The target is elongation factor 1-beta from a Thermoplasmatota archaeon, a nucleotide exchange factor in protein synthesis. The site comprises several strands and two loops, one polar and the other carrying a phenylalanine. The binder is an antibody Fv.

Target sequence: MSEVMMVYKVMPDGTESDLDHIKREIKKTVEKHGTFKGSSEEKVAFGLKAIVAKLVVPDEGGIVDKIEEELKGIEEVQSVSAEDVTLID

Starting binder: VH: EVQLQQSGPELVKPGASVKISCKTSGYSDALQYDYWVKQSLGKSLEWIGGNDIKSDKITYKQFFKGKATLTVDKSSSTAYMELRSLTSEDSAVYYCARAEITPHTQRSFWGQGTSVTVSS VL: DIVMTQSQKFMSTSVGDRVSVTCKSSQNVDDVVAWYQQKPGQSPKALIYSASNRQSGVPDHFTGSGSGTDFTLTISNVQSADLAEYFCQQTDELPSTFGGGTKLEIK

Modelled complex:
């Protein structure tokens, strides 16, 4: 069964957002579908940081969009973007 | 498109206060960070303070604490900066600005500026 | 606060030239730097964000580069309309800070 490595960038809804909480919710969301590989913070502007999350899931049709929509549902998340999608043999 | 419209020029006496308005219009689904900038004649731009649109917390550059007070009226989409105890050092053009931020882009928009002249 | 230094306050150039405006931060700011153009009597206009990305609508002869502490705005094939003052800004840490500006003049 093929797997996909994905990288998502998650933007909080403000400079006061609880990044540790968002990271925990990202992990919980990802683990419903596959393996969470980690997250990191990336500086954006004006004290705002984005969360970059890496994961590996089974290659299923629509999986990128499904996970994106679930991540958008996390409290204090403004937006989500899939930054990289790489098929793993 | 976001537009920022500032209140008109002010000619004031030393010791007075002035309150500058900045009304935003236009819809955006991006994260929005608003801030104020001072520019004295022939000099650089000085960041005064700012906040993201969702937060009640205002961050000030230390030099401007006690000089400037930033407030927001969310119902009218209008931000205000009050400058108190004016001296000739406060004569400048003051700008409001907004940064709109998404994972892929940033866009900055500036008001037209408000000239404040403190007469001797 | 982070100090942004534009070591040249004035630069002279000719139409068609390539010119580079430099900016140095007092500490690492990664790539969290913006560039602005200000023509006389006008508000600043954003050119570059995140050191190297042009804002929508900015001509492609403006190029930003650098990371860490050293940043450059390059203007290729300078045009009359490019005669302005240019400012860098770090937005990595609050309070945000601007460079002192570089005035670009034509001979």
């Amino acid at each position: 069964m093929s797997e996909v490595m994905m990288v998502y960038k998650v933007m909080p809804d403000g400079t006061e957002s609880d990044l540790d909480h968002i990271k925990r919710e990202i992990k919980k969301t990802v683990e419903k579908h596959g393996t969470f590989k980690g997250s990191s913070e990336e500086k954006v502007a004006f004290g705002l940081k984005a969360i970059v999350a890496k994961l590996v899931v089974p290659d299923e049709g629509g999986i990128v969009d499904k996970i994106e929509e679930e991540l958008k549902g996390i409290e204090e998340v403004q937006s989500v973007s899939a930054e990289d999608v790489t098929l793993i043999d | 498109e976001v537009q920022l419209q500032q209140s008109g020029p002010e000619l004031v006496k030393p010791g007075a206060s002035v309150k500058i308005s900045c009304k935003t219009s236009g819809y955006s689904d991006a994260l929005q960070y608003d801030y104020w900038v001072k520019q004295s004649l022939g000099k650089s731009l000085e960041w005064i303070g700012g906040n993201d649109i969702k937060s009640d917390k205002i961050t000030y550059k230390q030099f401007f604490k006690g000089k400037a007070t930033l407030t927001v009226d969310k119902s009218s989409s209008t931000a205000y900066m009050e400058l108190r105890s004016l001296t000739s050092e406060d004569s400048a053009v003051y700008y409001c600005a907004r940064a709109e931020i998404t994972p892929h882009t940033q866009r900055s928009f500036w008001g037209q500026g408000t000239s404040v002249t403190v007469s001797s | 606060d982070i100090v942004m230094t534009q070591s040249q306050k004035f630069m002279s150039t000719s139409v068609g030239d390539r010119v580079s405006v430099t900016c140095k931060s007092s500490q690492n700011v990664d790539d969290v730097v913006a560039w602005y153009q200000q023509k006389p009597g006008q508000s600043p206009k954003a050119l570059i964000y995140s050191a190297s990305n042009r804002q929508s609508g900015v001509p492609d002869h403006f190029t930003g580069s650098g990371s860490g502490t050293d940043f450059t705005l390059t203007i290729s094939n300078v045009q009359s309309a490019d005669l302005a003052e240019y400012f860098c800004q770090q937005t990595d840490e609050l309070p945000s800070t601007f460079g002192g500006g570089t005035k670009l003049e034509i001979k």

All structures and outcomes described here come from prediction, and none from experiment. Numbering is sequential along each chain rather than following an antibody scheme, and binder residues are marked heavy or light. Each mutant is made from, and compared with, the best design so far, called the template.

## Heavy I101T/P103L

In CDR-H3, heavy I101 rests against target L48, and heavy P103 against target K9, M11, S79 and S81. Replacing both leaves the prediction essentially unchanged, and the template stays. Threonine still meets target L48 and leucine adds target V80, but heavy K54 loses its salt bridge to target D13. These changes may offset one another.

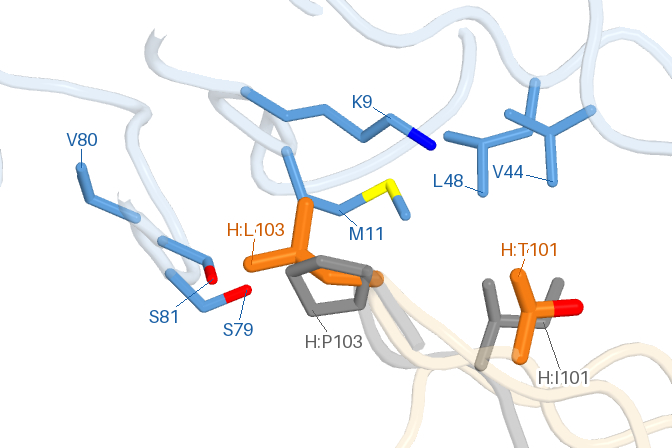
Heavy I101T/P103L, with old side chains in gray, new ones in orange, and target residues including K9, M11, L48 and S79 to S81 in blue. These views use one predicted model apiece and draw its polar contacts as dashes; a bond that most other predictions lack is treated as absent in the text.

## Heavy P103A

The same proline, lying across target K9, M11, S79 and S81, is now replaced alone. The result is a predicted gain, and the mutant becomes the template. Alanine reaches target V80 and forms a backbone hydrogen bond to target S79, while heavy I101 takes over the contact with target M11. Removing the ring probably lets the loop settle against the strand.

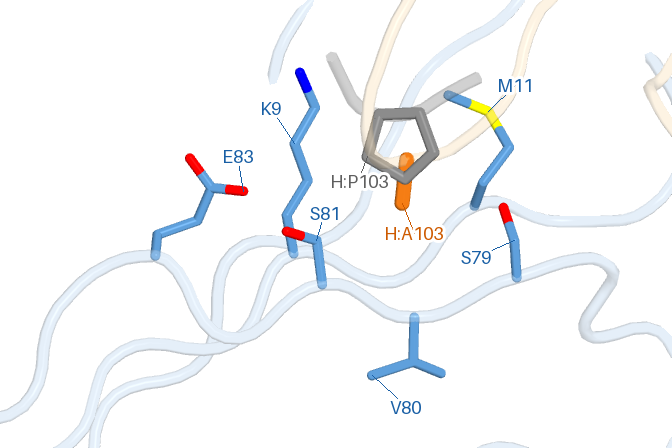
Heavy P103A beside target K9, M11 and S79 to S81.

## Heavy S55D/A99V, light Q55E

Heavy S55 in CDR-H2 touches target E16, heavy A99 touches target F46, and light Q55 has no persistent partner. Together the replacements bring a predicted gain, and all are carried forward. The aspartate hydrogen bonds to target T15 and to the backbone of target T15 and E16. Valine remains on target F46, and heavy I101 adds target V44. Firmer anchoring of the polar loop or fuller hydrophobic packing could be responsible, but neither is isolated.

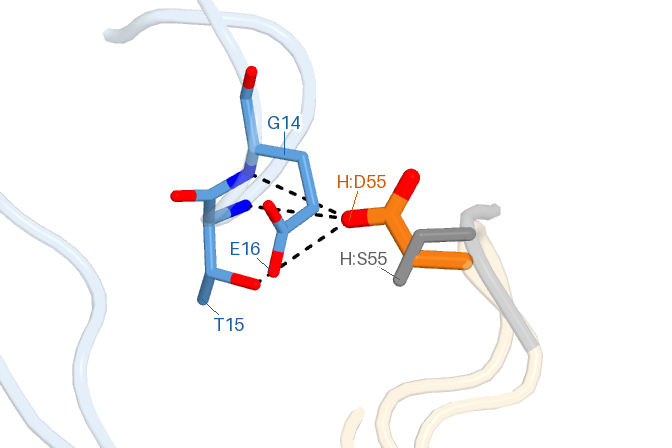
Heavy S55D beside target G14, T15 and E16.

## Heavy A103G

In this template, heavy A103 contacts target K9, M11 and S79 to S81. Glycine causes a large predicted loss. It only grazes the target and lacks the bond to target S79, while heavy H104 trades its bond to the target V80 backbone for one to target E83. The methyl group probably both fills space and restrains the loop.

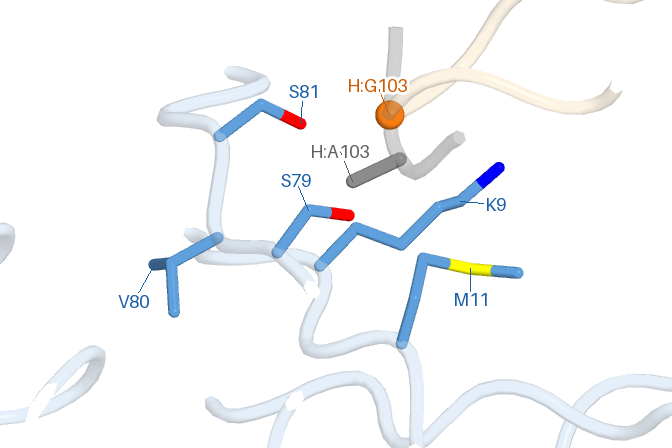
Heavy A103G with target K9, M11 and S79 to S81.

## Light V32N/T91F

Light V32 lies against target K43 and A45, and light T91 against target A45 and F46, sharing a backbone hydrogen bond with the latter. A predicted loss follows. Phenylalanine preserves the threonine's contacts and adds target V44, but asparagine makes little contact, and light D30 loses its salt bridge to target K43. Making a hydrophobic contact polar may be the cost, although the added ring could also contribute.

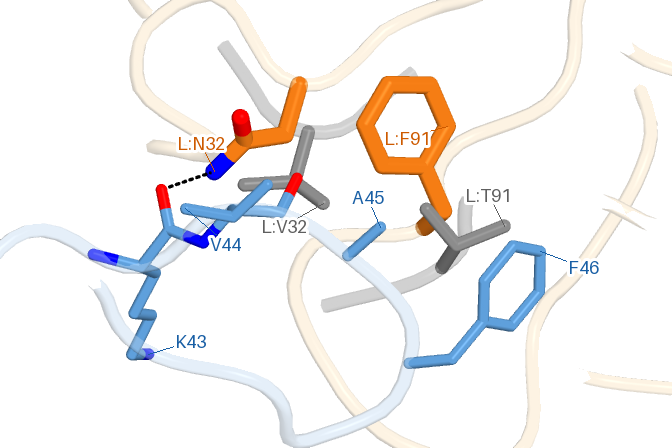
Light V32N/T91F along target K43 to F46.

## Heavy V99L/T102S/A103L

Heavy V99 meets target F46, heavy T102 skims target M11, Q78 and S79, and heavy A103 sits on target K9, M11 and S79 to S81. This combination gives a predicted loss. Heavy L99 keeps its partner and heavy S102 remains peripheral. Heavy L103 bonds through its backbone to target K9 instead of S79, and heavy H104 loses its bond to target V80. The longer side chain at heavy 103 may displace the loop, though the other replacements cannot be excluded.

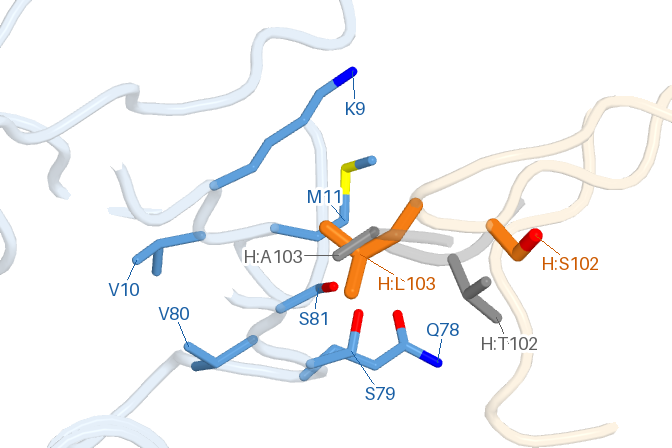
Heavy T102S/A103L near target K9 to M11 and Q78 to S81.

## Heavy Y33M/A103P, light S50M

Heavy Y33 contacts target F46, heavy A103 bonds to target S79, and light S50 brushes target V44. The mutant registers a predicted loss. Each methionine packs against its predecessor's partner, and new hydrogen bonds appear, but those to target S79 and V80 disappear, as does the salt bridge to target D13. Proline is a plausible cause, given its earlier direct comparison with alanine.

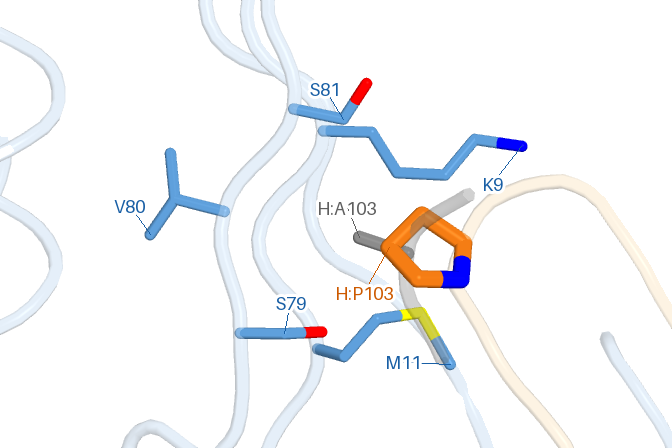
Heavy A103P facing target K9, M11 and S79 to S81.

## Heavy A103P/R107S, light V32F

Heavy A103 lies along target S79 to S81, heavy R107 has no lasting target contact, and light V32 touches target K43 and A45. Here the predicted loss is large. Phenylalanine adds target V44 and heavy S107 stays unengaged, while the bonds to target S79, V80 and D13 again vanish. The proline and the bulky light-chain ring may each disturb the fit.

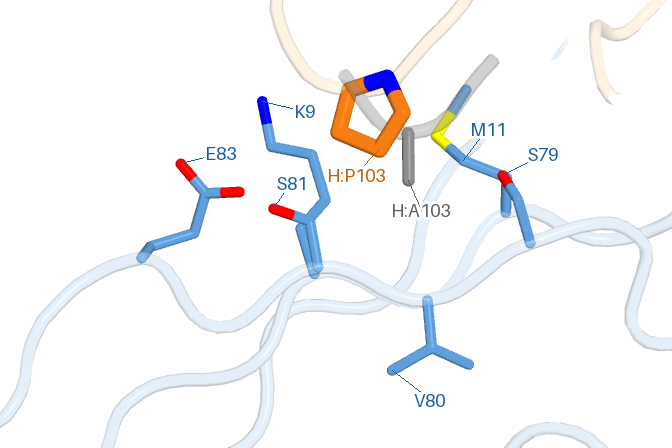
Heavy A103P with target K9, M11, S79 to S81 and E83.

## Heavy D29E, light V32I/T91S

The backbones of heavy D29 and light T91 bond to target Q78 and F46, respectively, and light V32 meets target K43 and A45. Neither a clear gain nor a clear loss is predicted, so the template is retained. Both backbone bonds survive, isoleucine adds target V44, and serine gives up target A45. These conservative replacements are probably tolerated because they preserve the backbone pairing and the aliphatic contact.

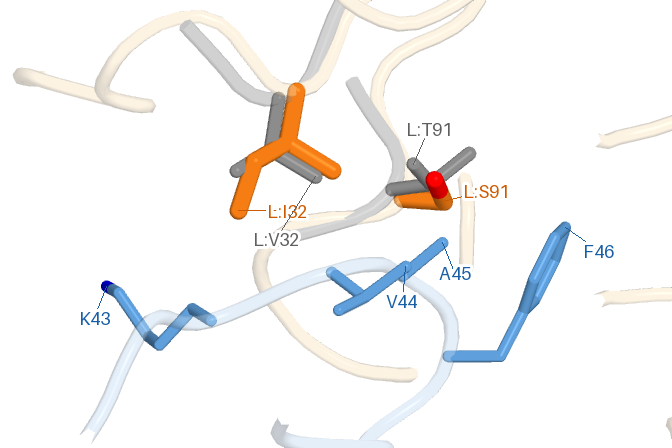
Light V32I/T91S along target K43 to F46.

## Heavy Y33F, light E93K

Heavy Y33 touches only target F46, and light E93 has no stable contact. The pair yields a predicted gain and enters the template. Phenylalanine packs against target T15, F46 and L48, suggesting that the ring fits more closely without its hydroxyl. The new lysine lies near the like-charged target K43, and heavy K57 loses a salt bridge to target E16. Improved packing is therefore the likelier explanation, although neither replacement is tested alone.

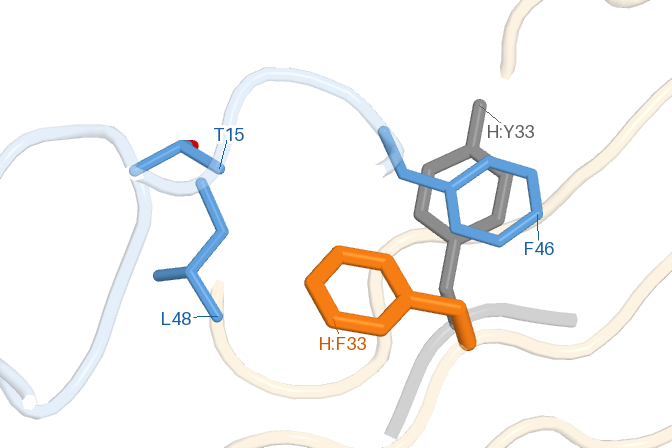
Heavy Y33F among target T15, F46 and L48.

## Heavy A103S

Heavy A103 now contacts target K9 and S79 to S81. Adding a hydroxyl produces a predicted loss. Serine makes additional hydrogen bonds along target S79 to S81, but heavy H104 loses its bond to the target V80 backbone. The hydroxyl may compete with the histidine, and its new bonds may not repay the cost of removing it from water.

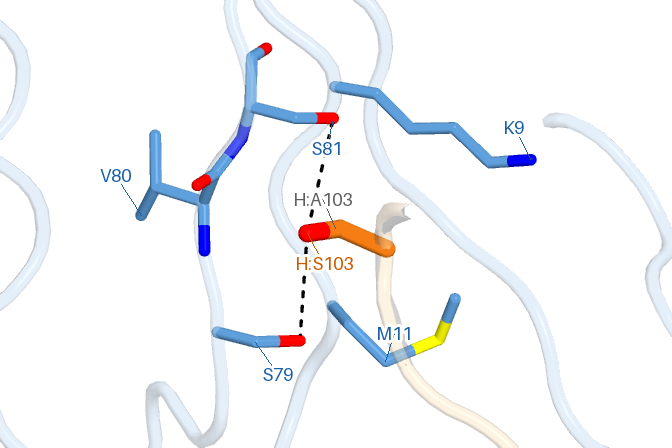
Heavy A103S beside target K9, M11 and S79 to S81.

## Heavy T102V

Heavy T102 makes only glancing contact with target M11, Q78 and S79. Valine, of nearly identical shape, leads to a predicted loss. It finds no consistent partner, and neighboring heavy A103 loses its packing against target S79 to S81. The threonine hydroxyl may thus support the loop's conformation while contributing little direct contact.

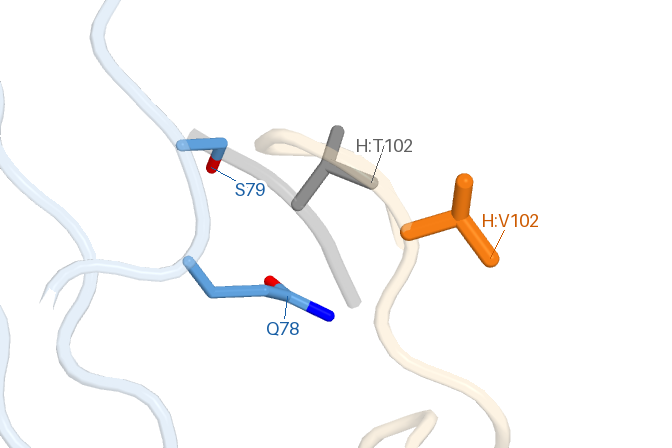
Heavy T102V near target Q78 and S79.

## Heavy D55H, light D92W

Heavy D55 hydrogen bonds to target T15, close to the like-charged target E16, while light D92 forms a salt bridge with target K43. Replacing both acids results in a large predicted loss. Histidine touches target D13, G14 and E16 without the hydrogen bond, and tryptophan merely packs against target K43, which also loses its bridge to light D30. Added bulk apparently cannot substitute for these polar interactions, though each replacement's share is unknown.

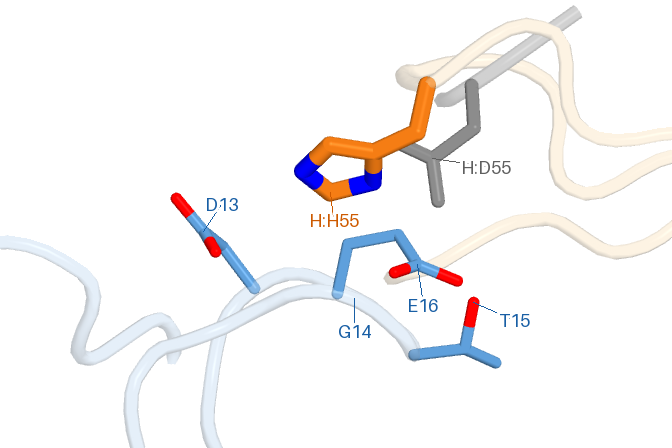
Heavy D55H beside target D13 to E16.

## Light V32Y

Light V32, which rests on target K43 and A45, is replaced alone. A large loss is predicted. Tyrosine bonds to the target K43 backbone and exchanges target A45 for V44. Farther away, heavy L31 loses target M11 and heavy I101 loses target L48, suggesting that the ring shifts how the whole Fv sits. This agrees with the earlier mutant carrying phenylalanine here.

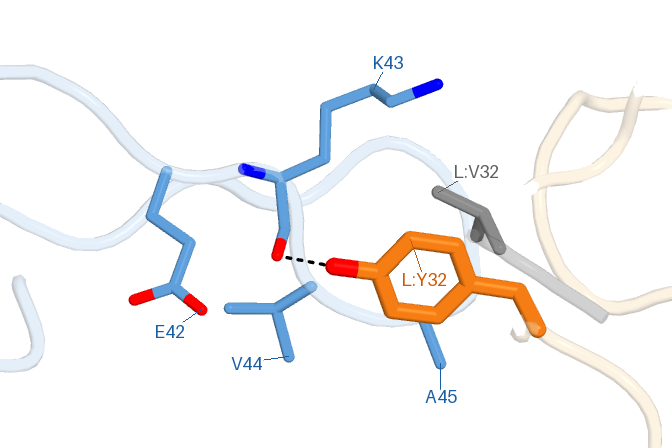
Light V32Y along target E42 to A45.

## Heavy F33Y/D55R/H104Y

Heavy F33 contacts target T15, F46 and L48, heavy D55 bonds to target T15, and heavy H104 bonds to target V80 and S81. The outcome is a large predicted loss. Arginine finds a salt bridge to target D13 and a bond to target S17, but heavy Y33 retains only target F46, and heavy Y104 touches target S81 without either hydrogen bond. Weakening at several points probably outweighs the new charge pair.

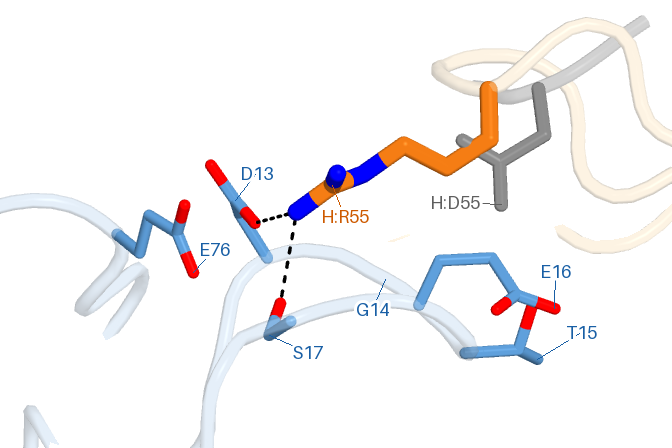
Heavy D55R with target D13 to S17 and E76.

## Heavy A103T, light D30A

Heavy A103 sits against target K9 and S79 to S81, and light D30 pairs with target K43. This mutant shows a predicted loss. Threonine bonds to target S81, but the bonds to target S79 and V80 are gone, and light A30 cannot form a salt bridge. Both crowding at the strand and the missing charge may contribute.

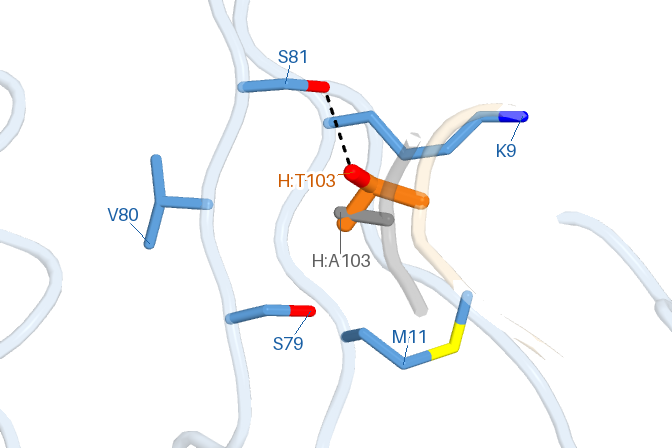
Heavy A103T facing target K9, M11 and S79 to S81.

## The resulting design

The best design carries heavy Y33F/S55D/A99V/P103A and light Q55E/E93K. It represents a large predicted gain over the start, and its interface is modelled with confidence.

Final sequence: VH: EVQLQQSGPELVKPGASVKISCKTSGYSDALQFDYWVKQSLGKSLEWIGGNDIKDDKITYKQFFKGKATLTVDKSSSTAYMELRSLTSEDSAVYYCARVEITAHTQRSFWGQGTSVTVSS VL: DIVMTQSQKFMSTSVGDRVSVTCKSSQNVDDVVAWYQQKPGQSPKALIYSASNRESGVPDHFTGSGSGTDFTLTISNVQSADLAEYFCQQTDKLPSTFGGGTKLEIK

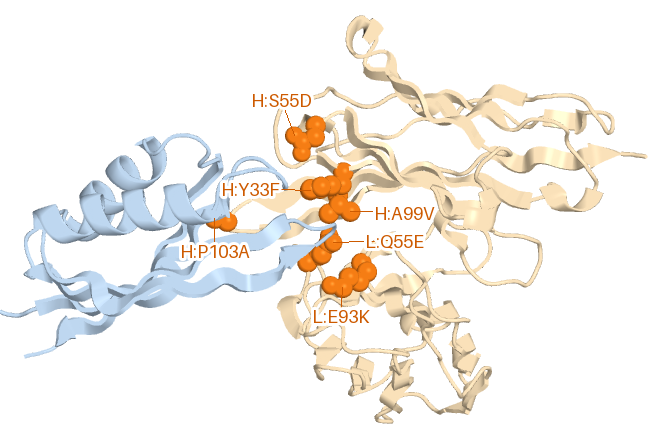
The final complex, with the target in pale blue, the binder in pale orange, and side chains that differ from the start as orange spheres.

## What the predictions favor

Along target S79 to S81, the predictions favor alanine at heavy 103, flanked by heavy T102 and H104. Glycine, serine and proline each fare worse than alanine in direct comparisons, as do leucine and threonine in combined mutants. Every replacement of this alanine also costs heavy H104 its bond to target V80, suggesting that the loop must be placed precisely.

Around target M11, F46 and L48, the preferred surface is hydrophobic, built from heavy L31, F33, Y35, V99 and I101, with a backbone bond from light T91 to target F46. The polar loop appears to suit hydrogen bond acceptors, with heavy D52 and D55 engaging target T15, while heavy K54 pairs with target D13. Target K43 is best matched by the acids light D30 and D92. These preferences rest on modelled contacts and combined replacements, so they are less certain individually.

Beside target K43 and A45, light 32 favors a modest aliphatic side chain, either valine or apparently isoleucine. The predictions argue against an aromatic ring there, against removing the nearby acids, and against adding hydrogen bonds at the expense of the close fit between CDR-H3 and the target strand.